Side chains at a nanobody interface

The target is a gamma-glutamylcyclotransferase AIG2-like domain-containing protein from Deferribacter. Its site combines a hydrophobic helical surface with a cluster of tyrosines and acidic residues.

Target sequence: MYEYFFFYGTLRFGCPVSSIILKTAKYITTITLHGNLYLTEDKYPVFVPGSSGTVVGDIFEVPSNLITQLDDYEDINSQYSPYKRVKMIKNNITFWVYAANENFIKQLNKSKKIPSGDWIKFIKKHRHKLVEK

Starting nanobody: QVQLVESGGGSVQAGGSLRLSCAASGYTGSIASYAWFRQAPGKGDERVAVIIRVVDYTNYADSVKGRFTISQDNAKNTVYLQMNSLKPEDTALYYCASGPKSWDKEDYRNWGQGTQVTVSS

This is the structural model for those sequences.
């Protein structure tokens, strides 16, 4: 069986490890959600849902047996993780999202906002600042 | 926040085997990948093996393919390098590295001190 996921960060189609971790998953389409992306200290994004702003992400059809590995990759059971896995709905499609947890929101650093809300656009523009030479 | 400690180095005759270990401590849930690197005297660093922690994907440098095997025991937060059919050119300081999830799968942010491997003829 399978579930839909919205990926907006390091697992987006085209990101380095996406084809490895999501090898058995299927890219469906790219959509937007309301909210903003914020860059963490470890240089990956966190989605904060909201009534405004725009975040670009990919819908994947994901085999249910991969969900435990995705939760591990996103480290959702750690007190240090910025994520929780929640269900959202858009265009009559229900999907999972790794969105900001309560601790991340309480300590939100607005200066870390990714203005475009588009991780792929951001890393293409800033890749030299994010890569150790 | 993550610390890496290597062990298992030493001297061995050509054709022999060694098994290196790299124990991770600290915030190990943040680790997306491990790698083994080596540095021979007067040479630059070479990444010899990589493992992606959550899916157990591995990749190797051509120079060690078929002879070296990277593996992990996530319950012990430890990564291993089994080195078989060792050659004198495998002589180097071997060190492990780890990185968080990243847009770049070669983004290693934690490094061990290394363990010496010496292969004599």
């Amino acid at each position: 069986m399978y579930e839909y996921f919205f990926f907006y960060g390091t697992l987006r189609f085209g990101c380095p490890v996406s084809s490895i971790i999501l090898k058995t998953a299927k890219y469906i389409t790219t959509i937007t959600l309301h909210g903003n992306l914020y860059l963490t200290e470890d240089k990956y994004p966190v989605f904060v849902p909201g009534s405004s702003g725009t975040v670009v992400g990919d819908i994947f059809e994901v085999p249910s047996n991969l969900i435990t590995q995705l939760d591990d990759y996103e480290d959702i059971n750690s007190q240090y993780s910025p994520y929780k896995r929640v269900k959202m709905i858009k265009n009559n499609i229900t999907f999972w999202v790794y969105a900001a947890n309560e601790n991340f929101i309480k300590q939100l650093n607005k200066s870390k906002k990714i203005p475009s809300g588009d991780w792929i656009k951001f890393i293409k523009k800033h890749r030299h600042k994010l890569v150790e030479k | 926040q993550v610390q890496l400690v290597e062990s298992g180095g030493g001297s061995v005759q050509a054709g022999g085997s060694l098994r290196l270990s790299c124990a991770a401590s600290g915030y190990t849930g943040s680790i997306a990948s491990y790698a083994w690197f080596r540095q021979a005297p007067g040479k630059g660093d070479e990444r010899v093996a990589v493992i992606i922690r959550v899916v157990d994907y591995t990749n190797y440098a051509d120079s060690v393919k078929g002879r070296f095997t990277i593996s992990q025991d996530n319950a012990k937060n430890t990564v291993y390098l089994q080195m078989n059919s060792l050659k004198p050119e495998d002589t180097a300081l071997y060190y492990c590295a780890s990185g968080p999830k990243s847009w770049d799968k070669e983004d290693y942010r934690n490094w061990g001190q290394g363990t010496q491997v010496t292969v004599s003829s």

Residues are numbered sequentially along each chain, with no antibody scheme. All structures and outcomes here are computed, not measured. Each mutant is compared with the parent sequence, meaning the best design so far.

1. I52L edits the binder's CDR2, where Ile52 grazes the target's Val17, Ile20 and Ile21. Against the parent sequence, I52L is predicted to leave a far poorer binder. No reliable pose emerges. Leucine is similarly hydrophobic, so the trouble may be its different branching.

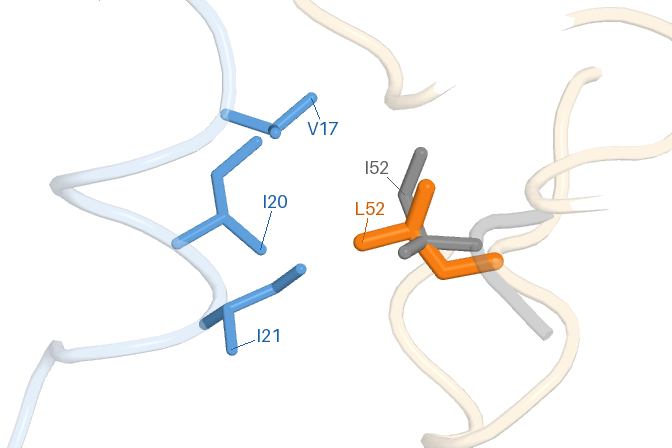
I52L laid onto the parent's pose near Val17, Ile20 and Ile21, with the old side chain gray, the new one orange and target residues blue. Dashes in these pictures mark polar contacts in a single prediction; only those that persist from model to model count as bonds in the text.

2. P100R and R109N edit CDR3. Pro100 has no steady contact, while Arg109 forms a salt bridge with the target's Asp42. Once both are introduced, the predicted interaction strengthens, and this mutant becomes the parent sequence. The pose shifts. Arg100 pairs with the target's Asp75 and hydrogen-bonds to the backbone of Asp72 and Tyr73, while Asn109 keeps a hydrogen bond to the Asp42 backbone. A cation plausibly suits this acidic patch, but neither edit can be credited alone.

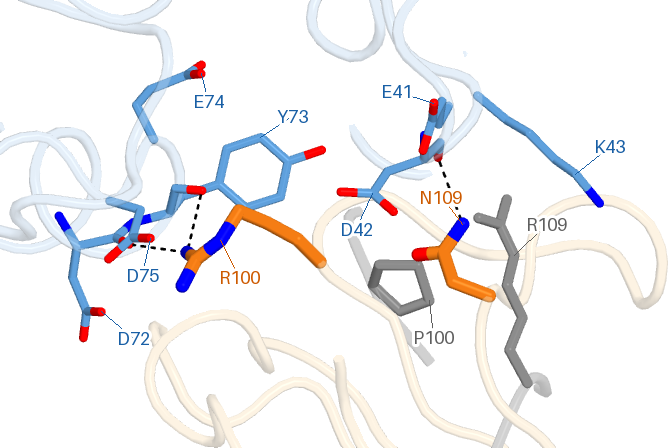
P100R and R109N with the target's Asp42, Asp72, Tyr73 and Asp75.

3. K105L replaces a CDR3 lysine that has no steady contact in the parent. I'd call K105L a big winner for predicted binding, and it is carried forward. The pose shifts again: Leu105 packs against the target's Val17 and Tyr73, and the binder's Arg100 now pairs with target Asp42. Leucine probably covers a nonpolar surface that a charged side chain serves badly.

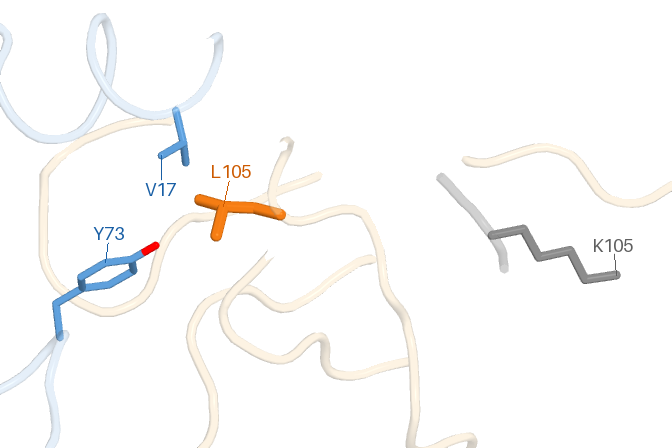
K105L beside the target's Val17 and Tyr73, with the old binder laid onto the new pose.

4. G29L and R53F come together. Gly29, in CDR1, lies at the edge of the target's Asp72 and Asp75, and Arg53 forms a salt bridge with Asp72. This mutant, set against the target, shows a large loss in predicted affinity. The complex cannot be modelled with confidence. Both edits put hydrophobic bulk beside carboxylates, and either could be responsible.

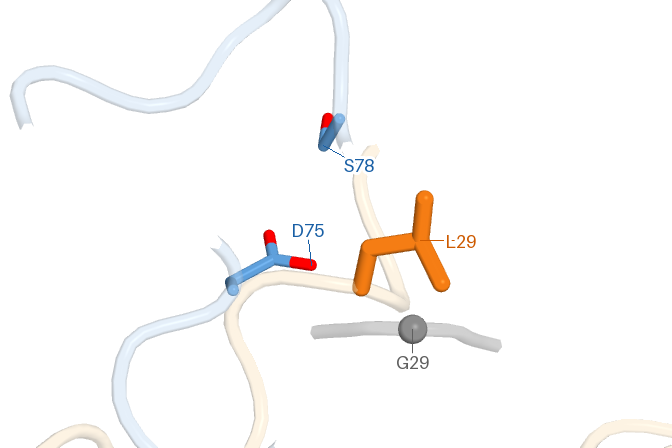
G29L near the target's Asp75 and Ser78.

5. A32N, R100K and S102K are combined. Ala32 skims the target's Tyr73, Arg100 pairs with Asp42, and Ser102 lightly touches Thr10, Val17 and Tyr73. When these edits are introduced, the modelled complex is much weaker. Asn32 packs on the target's Tyr73, and Lys100 pairs with Asp42 and Glu132. Lys102 takes over the target's Tyr44, Glu74 and Tyr83 from the binder's Lys101, so the neighbouring lysines may be competing for one niche.

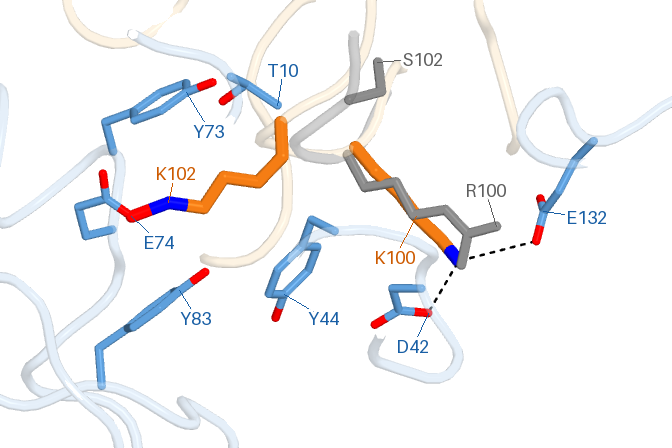
S102K and R100K with the target's Asp42, Tyr44, Glu74, Tyr83 and Glu132.

6. L105Y replaces the leucine resting on the target's Val17 and Tyr73. Against the parent sequence, L105Y is predicted to give a poorer binder. Tyr105 lies on the target's Ile20 instead, suggesting that the ring is too bulky for leucine's place.

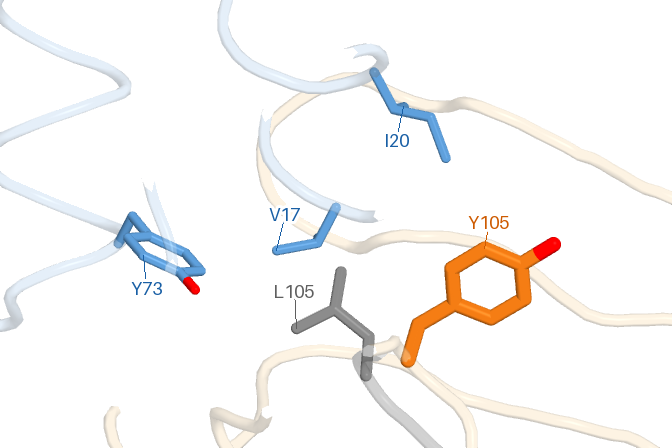
L105Y with the target's Val17, Ile20 and Tyr73.

7. G29T and K101M are paired. Gly29 sits near the target's Asp72 and Asp75. Lys101 lies against the target's Tyr44 and Tyr73, forms a salt bridge with Glu74 and hydrogen-bonds to Tyr83. Once the pair is introduced, the computed interaction weakens sharply. Thr29 gains a hydrogen bond to the target's Asp75, but Met101 only brushes Thr10 and Tyr73. Losing lysine's contacts is a likely cost, though this mutant does not isolate it.

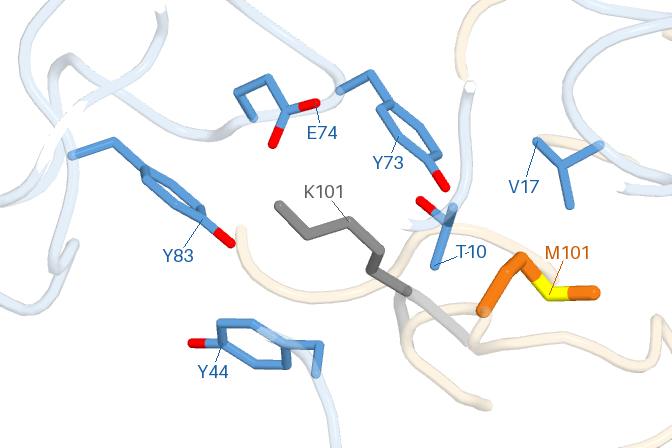
K101M among the target's Tyr44, Tyr73, Glu74 and Tyr83.

8. R53H and V54E edit CDR2, where Arg53 pairs with the target's Asp72 and Val54 packs on Asp72 and Tyr73. I'd call this pair a heavy loser for predicted binding. His53 makes no lasting contact, while Glu54 keeps valine's packing partners and adds a backbone hydrogen bond to the target's Gln69. Removing a cation and adding an anion beside Asp72 probably both hurt.

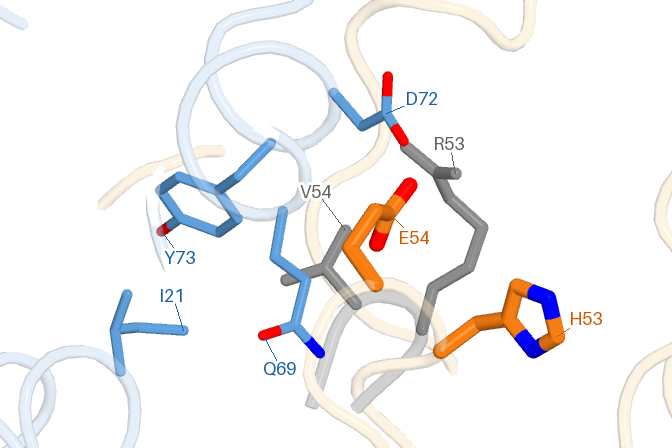
V54E and R53H near the target's Gln69, Asp72 and Tyr73.

9. R100P and D104W replace the arginine paired with the target's Asp42 and an aspartate just touching its Pro16. The mutant shows a steep drop in computed affinity. Pro100 hardly reaches Asp42. Trp104 packs on the target's Pro16 and Arg127, while the binder's Trp103 loses Arg127. The new ring may displace its neighbour, but the two edits are not separated here.

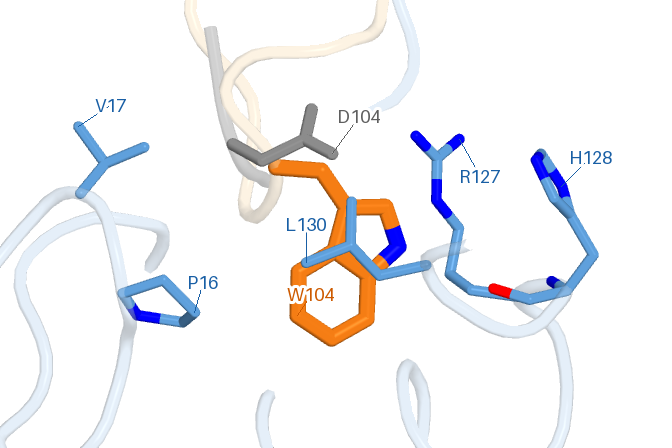
D104W beside the target's Pro16 and Arg127.

10. L105V shortens the side chain lying on the target's Val17 and Tyr73. When L105V is introduced, the predicted complex is weaker. Val105 keeps Val17 but loses Tyr73. Valine seems too short, just as tyrosine seems too large.

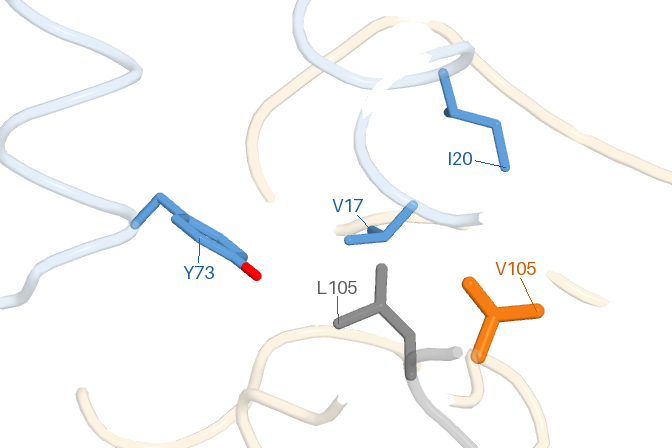
L105V with the target's Val17, Ile20 and Tyr73.

11. G29D and S102N alter two marginal contacts, Gly29 by the target's Asp72 and Asp75, and Ser102 by its Thr10, Val17 and Tyr73. Against the parent sequence, the pair is predicted to make a much poorer binder. Asn102 stays as peripheral as serine, while Asp29 sits close to the target's Asp75. Repulsion between like charges is a plausible contributor.

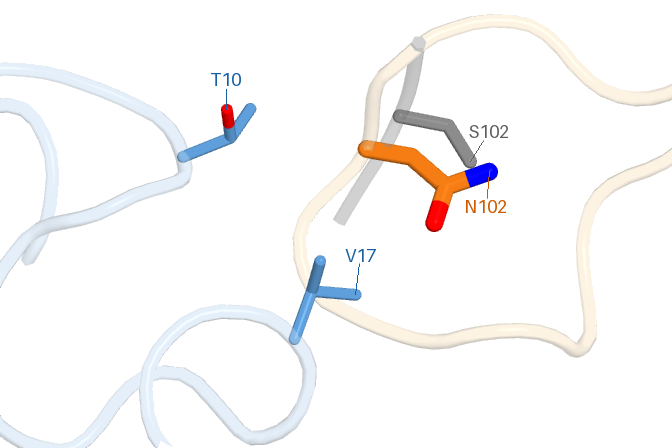
S102N near the target's Thr10 and Val17.

12. I52V, K101Y and S102I come together. Ile52 grazes the target's Ile20, Lys101 engages its Tyr44, Tyr73, Glu74 and Tyr83, and Ser102 skims its Thr10, Val17 and Tyr73. Once all three are introduced, the predicted interaction weakens greatly. There is no dependable pose, so contacts cannot say which edit is responsible.

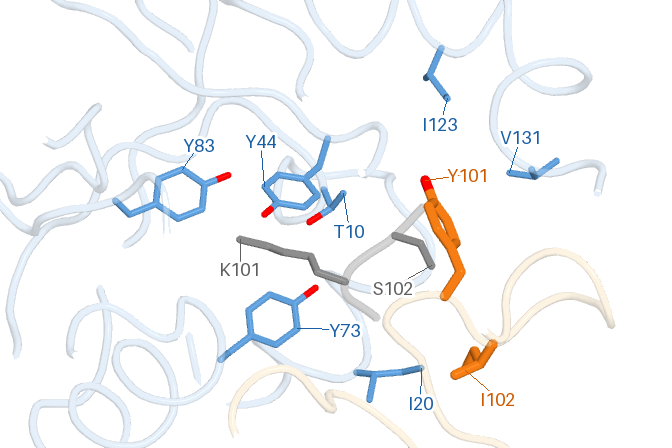
K101Y and S102I laid onto the parent's pose near the target's Thr10, Tyr44, Tyr73 and Tyr83.

13. R53Y, R100L and S102G replace the arginines paired with the target's Asp72 and Asp42, along with the lightly engaged Ser102. I'd call the trio a major loser for predicted binding. Again no trustworthy pose results. Stripping positive charge from a face that meets acidic residues may be the cause.

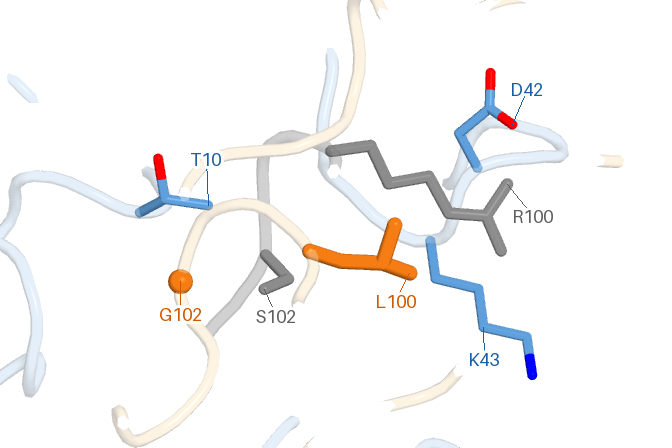
S102G and R100L near the target's Thr10, Asp42 and Lys43.

14. K101L edits only the lysine among the target's Tyr44, Tyr73, Glu74 and Tyr83. Mutant K101L shows a large loss in modelled affinity. The pose shifts, Leu101 moves to the target's Lys43, Trp119 and Leu130, and the binder's Leu105 leaves target Val17 and Tyr73. Together with the methionine and tyrosine mutants, this suggests that lysine's long, amine-tipped chain helps position CDR3.

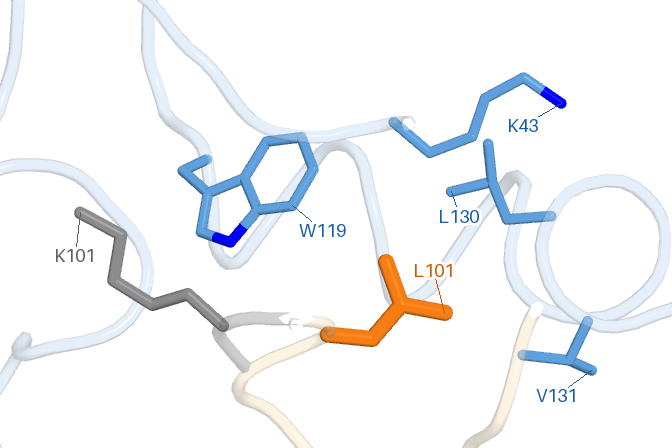
K101L near the target's Lys43, Trp119 and Leu130, with the old binder laid onto the new pose.

15. I52V, R100P and D107S are combined. Ile52 grazes the target's Ile20, Arg100 pairs with Asp42, and Asp107 just reaches Asp42. When these edits are introduced, the predicted complex is tighter, and all three are carried forward. Val52 stays peripheral, Pro100 packs on the target's Asp42, and Ser107 brushes its Val131. The binder's Trp103 gains packing on target Trp119 and a backbone-to-backbone hydrogen bond with Val17, though Lys101 loses its bonds to target Glu74 and Tyr83. Removing an acid near Asp42 may help, but no edit is isolated. I52V and R100P both appeared in poorer mutants, so context evidently matters.

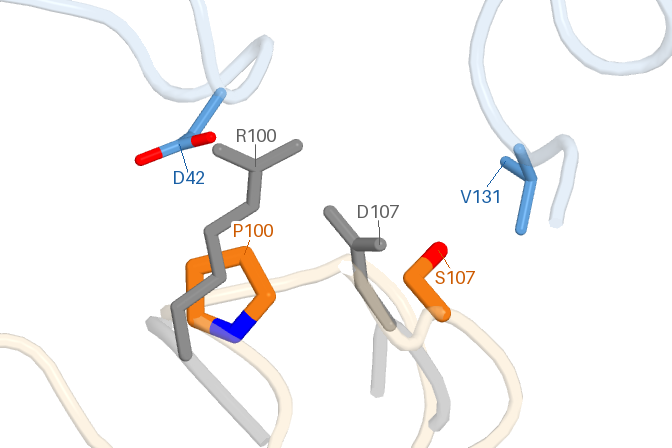
R100P and D107S with the target's Asp42 and Val131.

16. V52L, D104E and N109R are combined. Val52 skims the target's Ile20 and Ile21, Asp104 packs on its Pro16 and pairs with Arg127, and Asn109 hydrogen-bonds to its Asp42. Against the parent sequence, these edits are predicted to leave a far poorer binder, with no reliable pose. Leucine at 52 gave the same result alone, which makes it a suspect without clearing the others.

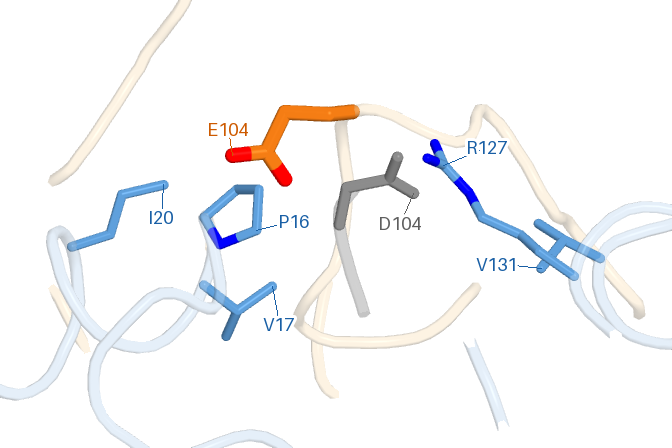
D104E laid onto the parent's pose near the target's Pro16 and Arg127.

The best design is mutant 15, which differs from the start by I52V, K105L, D107S and R109N. Its interface is confidently modelled, and it is predicted to bind far better than the starting nanobody.

Final sequence: QVQLVESGGGSVQAGGSLRLSCAASGYTGSIASYAWFRQAPGKGDERVAVIVRVVDYTNYADSVKGRFTISQDNAKNTVYLQMNSLKPEDTALYYCASGPKSWDLESYNNWGQGTQVTVSS

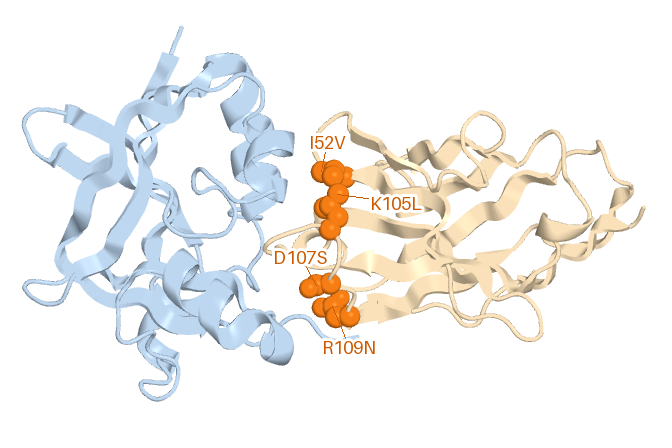
The final complex, with the target pale blue, the binder pale orange and side chains that differ from the start as orange spheres.

The predictions favor a binder that covers the target's nonpolar surface and brings positive charge toward its acids. In CDR3, they favor lysine at 101, lying against the target's Tyr44, Tyr73 and Tyr83, even without a salt bridge. At 105 they favor leucine over lysine, valine or tyrosine; it ends up on target Ile20. Trp103, never edited, packs between the target's Pro16 and the helix running from Trp119 to Arg127, and the binder's Asp104 pairs with that arginine. Position 100 can be proline or arginine, depending on context, and Asn109 supplies a hydrogen bond to target Asp42.

Outside CDR3, the favored design keeps Arg53 paired with target Asp72 and Tyr27 against target Asp75 and Tyr80. Its Val54, Val55 and Tyr57 cover the target's Tyr73, Ile21 and Ile20, respectively. The predictions argue against leucine at 52 and uncharged replacements at 101. Less firmly, since these edits came in combinations, they also disfavor acids at 29 or 54 and replacing Gly29, Arg53 or Ser102.